# Side-chain replacements in a minibinder against archaeal ribonuclease P protein component 1

The target is protein component 1 of archaeal ribonuclease P, the enzyme that trims the 5′ ends of precursor tRNAs. Its binding site consists mainly of β-strands and an adjoining loop, with hydrophobic side chains lying among charged ones. The binder is a helical protein of 92 residues. All structures and binding effects described here come from computation, not from experiment.

Target sequence: MHELTGLRVRVVLATDGGMIGMEGTVMNETRETLVIEDGHERIVPKRGTTFEFTLDDGSTSVLEGDAIAYRPEDRIKRAGDHRRRSRG

Starting binder sequence: SRERLREMVDDLRTAFAAKASALLEEVEDDPEFARFARRMLRRIEKIRTKRGLLSALRDVISWLEKNADTPEMERILGKMRLIYKHARALKQ

In silico complex, binder last:
Amino acid sequence: MHELTGLRVRVVLATDGGMIGMEGTVMNETRETLVIEDGHERIVPKRGTTFEFTLDDGSTSVLEGDAIAYRPEDRIKRAGDHRRRSRG
Amino acid sequence: SRERLREMVDDLRTAFAAKASALLEEVEDDPEFARFARRMLRRIEKIRTKRGLLSALRDVISWLEKNADTPEMERILGKMRLIYKHARALKQ
């Protein structure tokens, strides 16, 4: 069971403006997509999409689909890849 | 409908706030830039209308066009432009 499966989700930004406002329950997650159900299954790309999840306590969390483009078990590890954050 | 317009403004405002938060994280070590990002976040919190959304987006985009100097800031600028594009397309 994936961490996102079962959560309520809403699309708040997408490359395709027609997807904005789409909502439902996460039924499945692949490397590049979320499968969202609201009567029918819809396949939503992670990349280029901003999601608002409703957590079990009723609060919301906004996640960039680019940041979750891999399944948790397939997520690229970045240990040892220290990026500079200064403006120099 | 007016309710649908309000919902779409709210969705775009949510996305806008998320990108402004990302900007603050990117620039937090620069006091002048961080001050701008914090002020923008407070302004976004008060947005309720298409007009307010467009006005704040124009200001952030103009500021980023002048000041962006990292790849992440350029990526954020692109996202702000995407939000602006959709906000302009909102109709009753």

Initially, the binder's first helix lies against target R10, V12, L13, T50, V62 and E64, while its fourth helix meets the stretch from target L13 to I20. Each design makes one replacement in the binder and is compared with the best design so far.

## D to S at position 11

Replacing D with S at position 11, in the first helix, is computed to be favorable. The aspartate forms a salt bridge with target R10; serine hydrogen-bonds to it instead and still touches target V12. Binder D10 takes over the salt bridge, binder T14 gains a hydrogen bond to R10, and binder L12 reaches target I20, although a few contacts elsewhere disappear. A neutral residue may sit more comfortably against the hydrophobic V12. This becomes the best design so far.

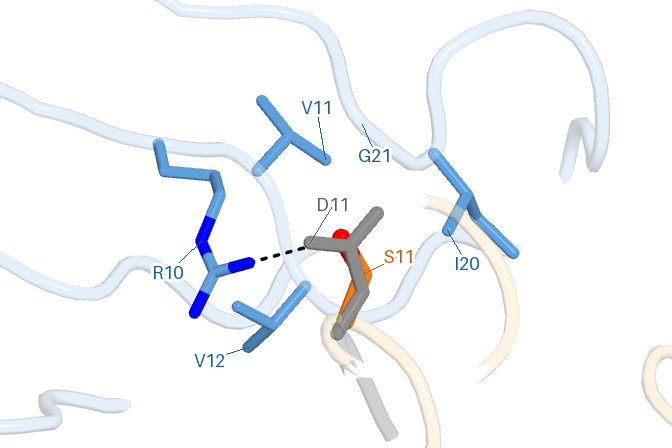
D to S at position 11 near target R10, V12 and I20, with the old side chain gray, the new one orange and target residues blue. These views use one predicted model apiece and draw its polar contacts as dashes; only those that persist from model to model count as bonds in the text.

## A to G at position 18

With A changed to G at position 18, predicted affinity decreases sharply. The alanine methyl group rests on target V62, which glycine hardly reaches. Lost packing and glycine's tendency to loosen a helix probably both contribute, so alanine stays.

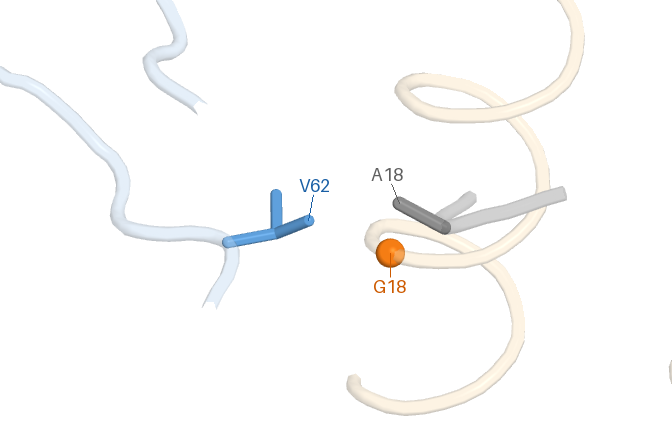
A to G at position 18, beside target V62.

## A to Y at position 15

The design with A to Y at position 15 comes out far behind in the prediction. Alanine fits against target V12 and L13, whereas tyrosine yields no reliable binding arrangement. The first helix probably lies too close to the target here to admit a ring.

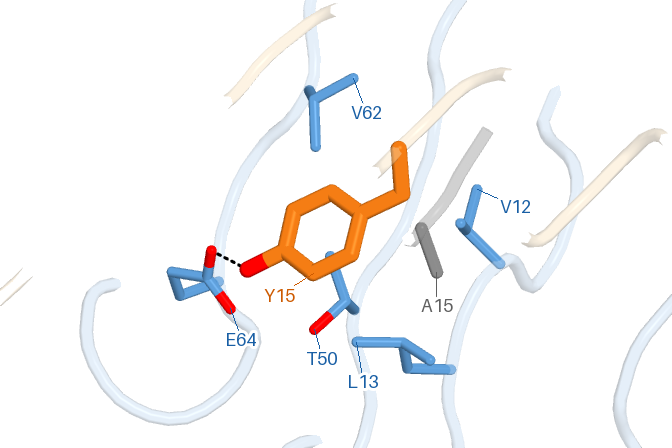
A to Y at position 15, with target V12, L13, T50, V62 and E64.

## T to I at position 14

Exchanging T for I at position 14 is computed to be unfavorable. Threonine both packs against target V12 and hydrogen-bonds to target R10. Isoleucine keeps the packing and reaches target E52, but has no hydroxyl for R10. Extra hydrocarbon seems a poor trade between these charged residues.

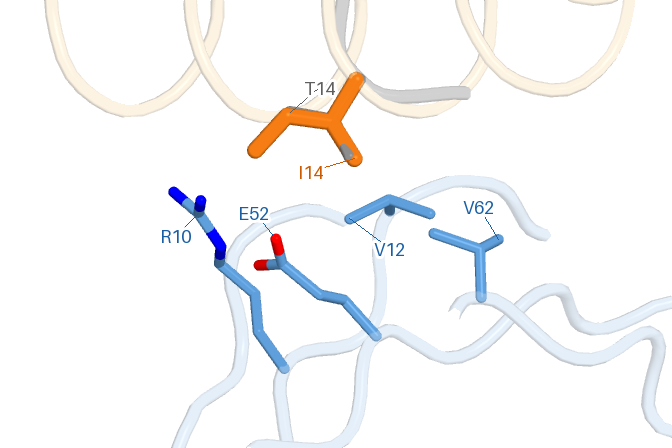
T to I at position 14, among target R10, V12, E52 and V62.

## H to R at position 86

H to R at position 86, in the fourth helix, is predicted to be very harmful. Histidine hydrogen-bonds to the backbone of target A14 and lies against target G17 and I20. Arginine adds a backbone hydrogen bond to target T15 but leaves G17, while binder M8 loses target I20 and binder A15 loses target L13. The compact ring may fit this loop without disturbing nearby hydrophobic packing.

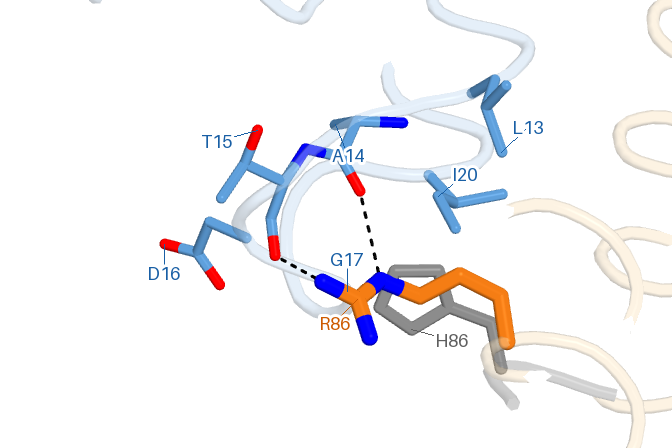
H to R at position 86, alongside target A14, T15, G17 and I20.

## D to G at position 29

Changing D to G at position 29 leaves predicted affinity about the same. This loop aspartate only grazes target R87, and glycine has no lasting partner, so there seems little to lose. The replacement is not kept.

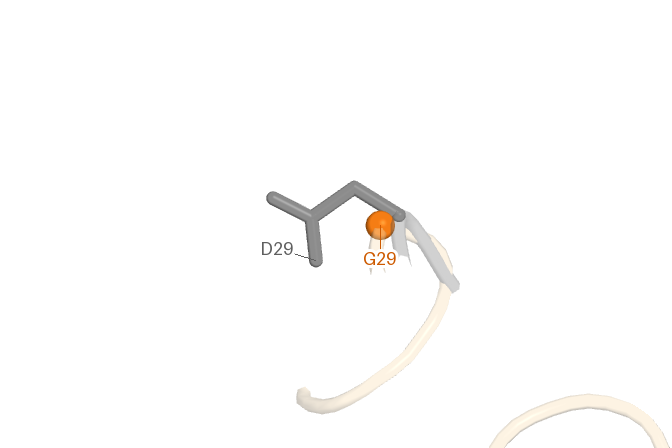
D to G at position 29, with the old binder laid onto the new pose and no target residue close enough to draw.

## D to N at position 10

Predicted affinity decreases with D to N at position 10. Asparagine resembles aspartate in shape but lacks its charge, and the salt bridge to target R10 fades to a glancing contact. Binder T14 also loses its hydrogen bond to R10, suggesting that the aspartate helps position the arginine.

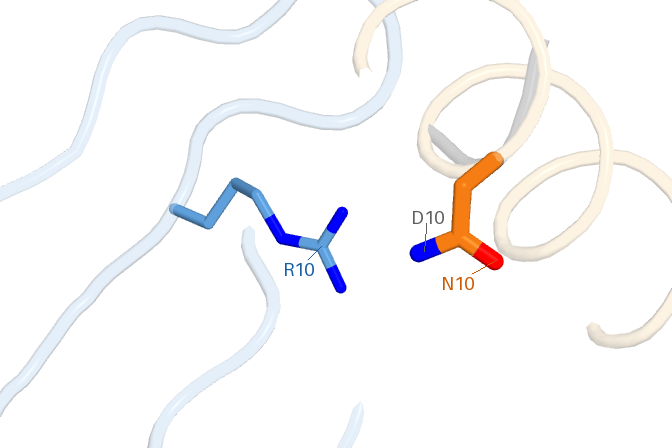
D to N at position 10, next to target R10.

## A to L at position 15

A to L at position 15 is computed to be strongly unfavorable. Leucine might seem suited to target V12 and L13, which alanine touches, yet no dependable complex is predicted. Together with the tyrosine result, this points to a limit on size.

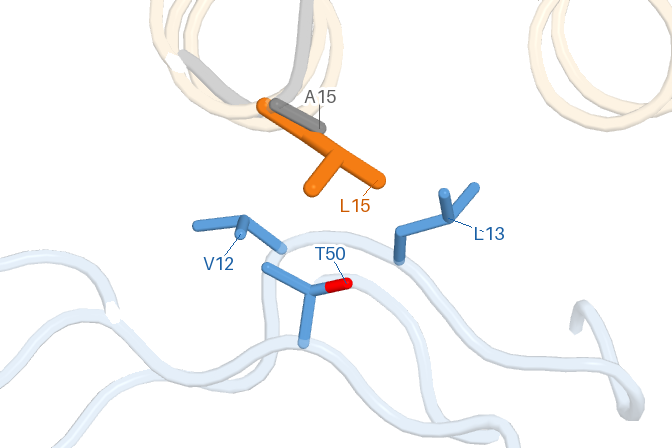
A to L at position 15, with the variant laid onto the earlier design's pose near target V12, L13 and T50.

## I to F at position 83

With I replaced by F at position 83, the design falls far behind in the prediction. Isoleucine in the fourth helix leans on target L13; with phenylalanine, the binder's placement becomes uncertain. The rigid ring may be too bulky for this space.

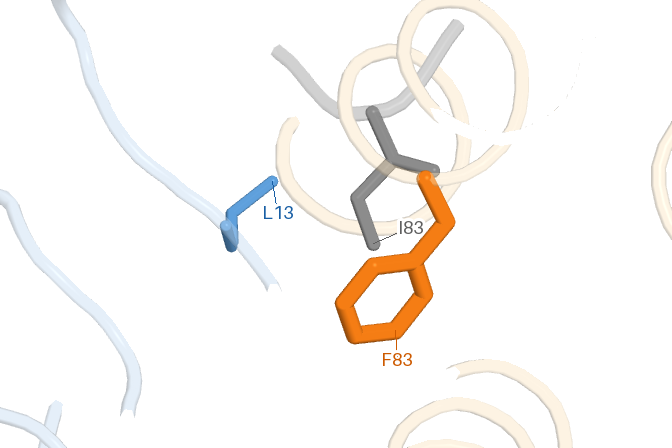
I to F at position 83, beside target L13.

## T to D at position 14

T to D at position 14 is predicted to be severely harmful. Threonine's contacts with target R10 and V12 give way to an unsettled binding arrangement. Although aspartate could pair with R10, it would bring negative charge near the nonpolar V12 and the acidic target E52. Threonine appears to suit this mixed surface better than either isoleucine or aspartate.

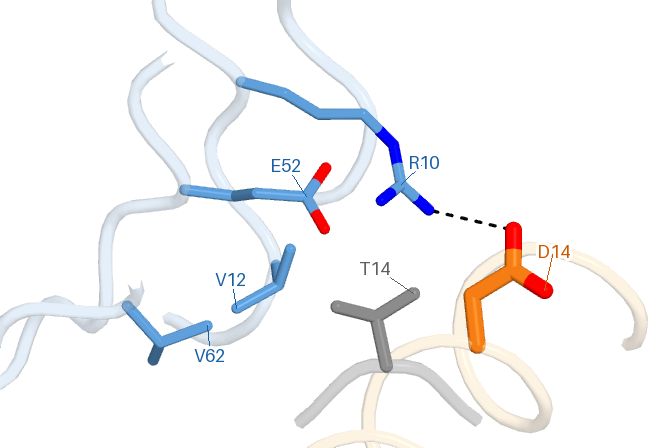
T to D at position 14, with target R10, V12, E52 and V62.

## L to I at position 12

When L becomes I at position 12, predicted affinity decreases greatly. Leucine packs against target I20, but its isomer gives no trustworthy complex. The contacts alone do not explain so large an effect; branching nearer the backbone may disturb the first helix or its packing.

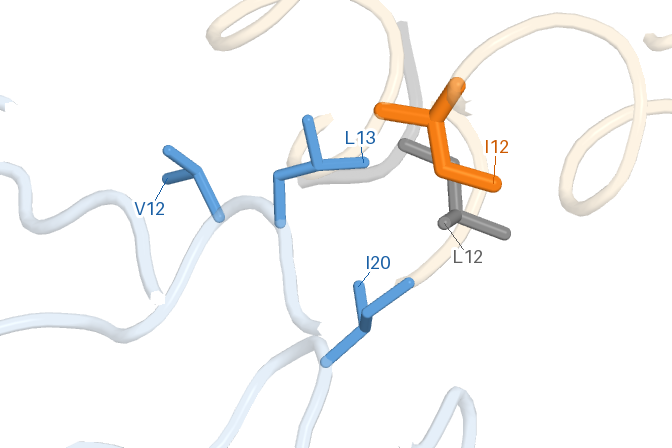
L to I at position 12, near target V12, L13 and I20.

## K to Y at position 19

K to Y at position 19 comes out ahead in the prediction. Lysine offers a salt bridge to target E64, whereas tyrosine packs against and hydrogen-bonds to both target T50 and E64. Binder R75 also forms a salt bridge with E64, so the glutamate keeps a positive partner. The ring probably helps by covering more surface while its hydroxyl satisfies polar groups. The best design so far now carries S11 and Y19.

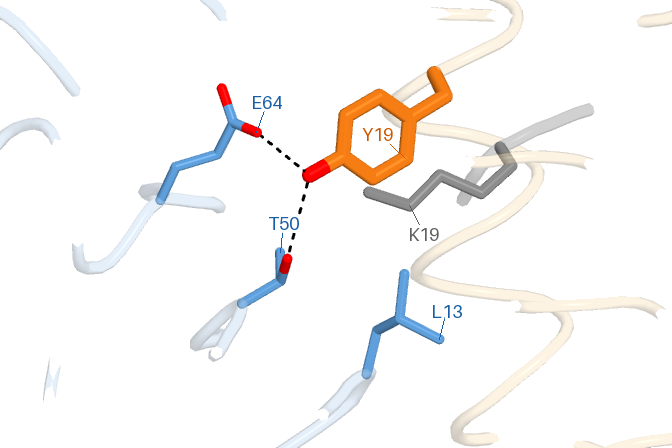
K to Y at position 19, with target L13, T50 and E64.

## E to A at position 25

E to A at position 25 is predicted to be harmless, though it offers no gain and is not kept. Glutamate only brushes target R83, and alanine brushes target R78, which suggests that this part of the first helix is peripheral.

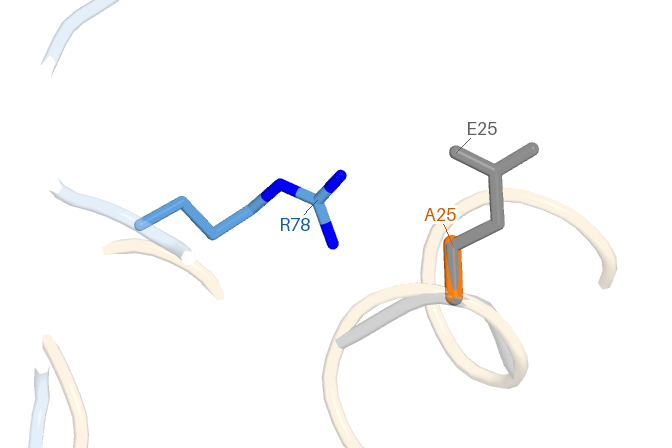
E to A at position 25 near target R78, with the old binder laid onto the new pose.

## I to A at position 83

Predicted affinity hardly changes with I to A at position 83. Alanine nearly loses touch with target L13, but binder K79 moves against that leucine and may compensate. Removing bulk appears easier here than adding it. Isoleucine is retained.

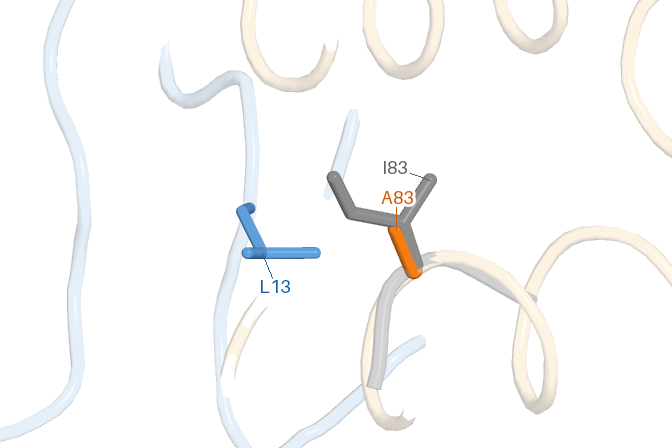
I to A at position 83, beside target L13.

## L to V at position 41

L to V at position 41, in the second helix, is computed to be neutral. Neither side chain keeps contact with the target, which probably explains the result, and leucine stays.

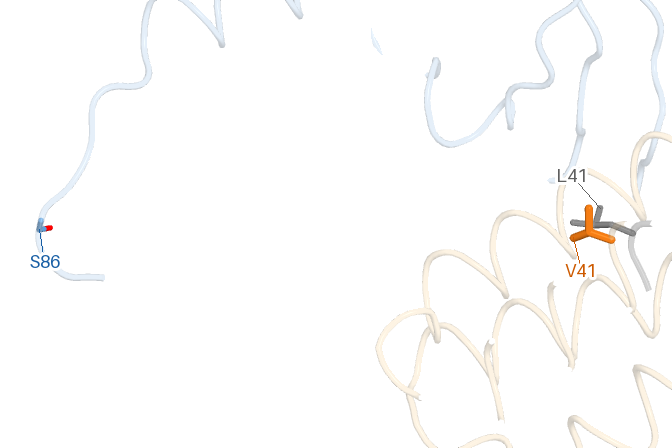
L to V at position 41, with target S86.

## S to I at position 11

The design with S to I at position 11 comes out level in the prediction and is not adopted. Isoleucine packs against target R10 and V12, while the polar links from binder positions 10, 11 and 14 to R10 all disappear. Nonpolar contact apparently makes up for them. Serine's earlier advantage may therefore owe more to removing the aspartate than to its own hydrogen bond.

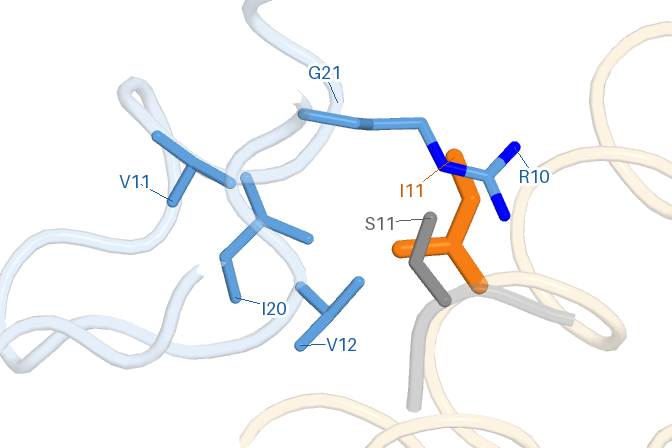
S to I at position 11, near target R10, V12 and I20.

## I to V at position 83

I to V at position 83 is predicted to be harmless but no more helpful. Valine still packs against target L13, consistent with a position that accepts smaller aliphatic residues. Isoleucine again remains.

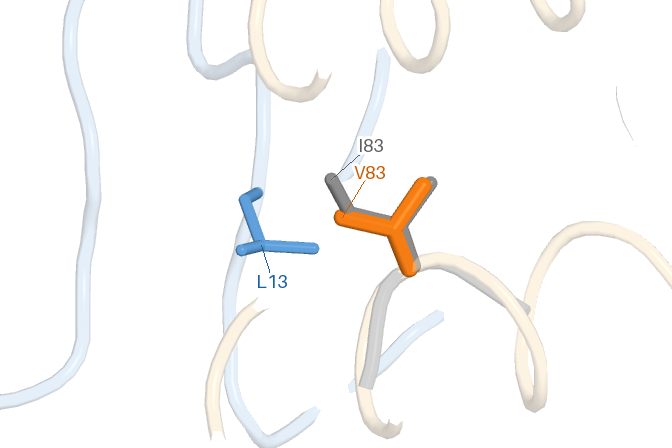
I to V at position 83, beside target L13.

## L to Y at position 12

Replacing L with Y at position 12 is computed to be unfavorable. Tyrosine preserves the contact with target I20, but the binder shifts on the target, perhaps to accommodate the ring. Taken with the isoleucine result, this suggests that leucine's particular shape matters.

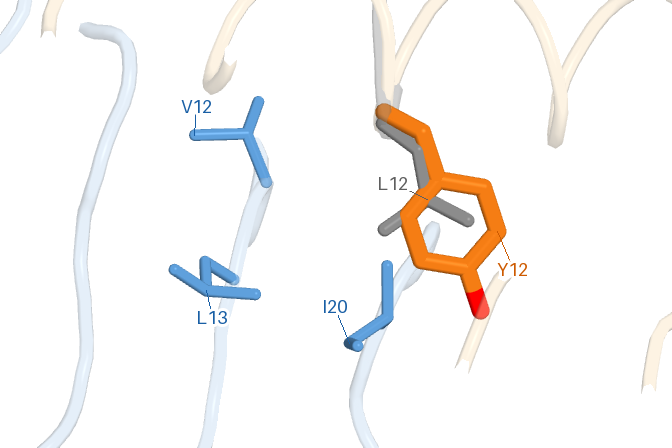
L to Y at position 12, with target V12, L13 and I20.

## What the target wants from a binder

The best design overall combines D to S at position 11 with K to Y at position 19. It comes out far ahead of the starting binder in the prediction, and its interface is modelled with confidence.

Final binder sequence: SRERLREMVDSLRTAFAAYASALLEEVEDDPEFARFARRMLRRIEKIRTKRGLLSALRDVISWLEKNADTPEMERILGKMRLIYKHARALKQ

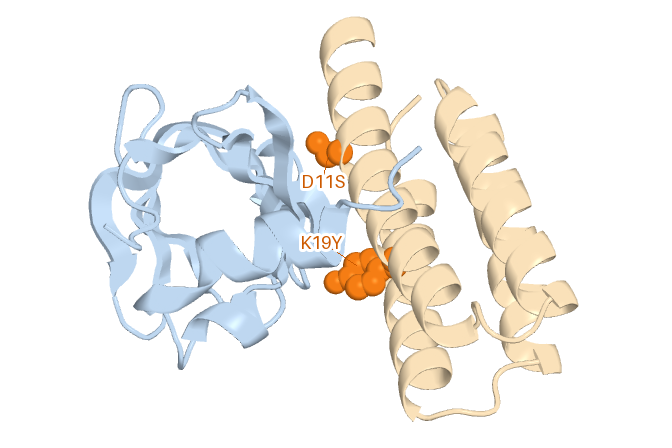
The whole final complex, with the target pale blue, the binder pale orange and side chains that differ from the start as orange spheres.

The predictions favor a closely fitting first helix, with alanine at binder position 15 against target V12 and L13, alanine at 18 against target V62, and leucine at 12 against target I20. Around target R10, they favor aspartate at binder position 10, threonine at 14, and a neutral residue at 11, either serine or isoleucine. Tyrosine at 19 suits target T50 and E64, with binder R75 and K79 supplying salt bridges to the glutamate.

In the fourth helix, the predictions favor histidine at 86 against the backbone of target A14 and T15, and a small or medium aliphatic residue at 83 beside target L13. They argue against bulk at 15, glycine at 18, isoleucine or tyrosine at 12, isoleucine or aspartate at 14, asparagine at 10, phenylalanine at 83 and arginine at 86.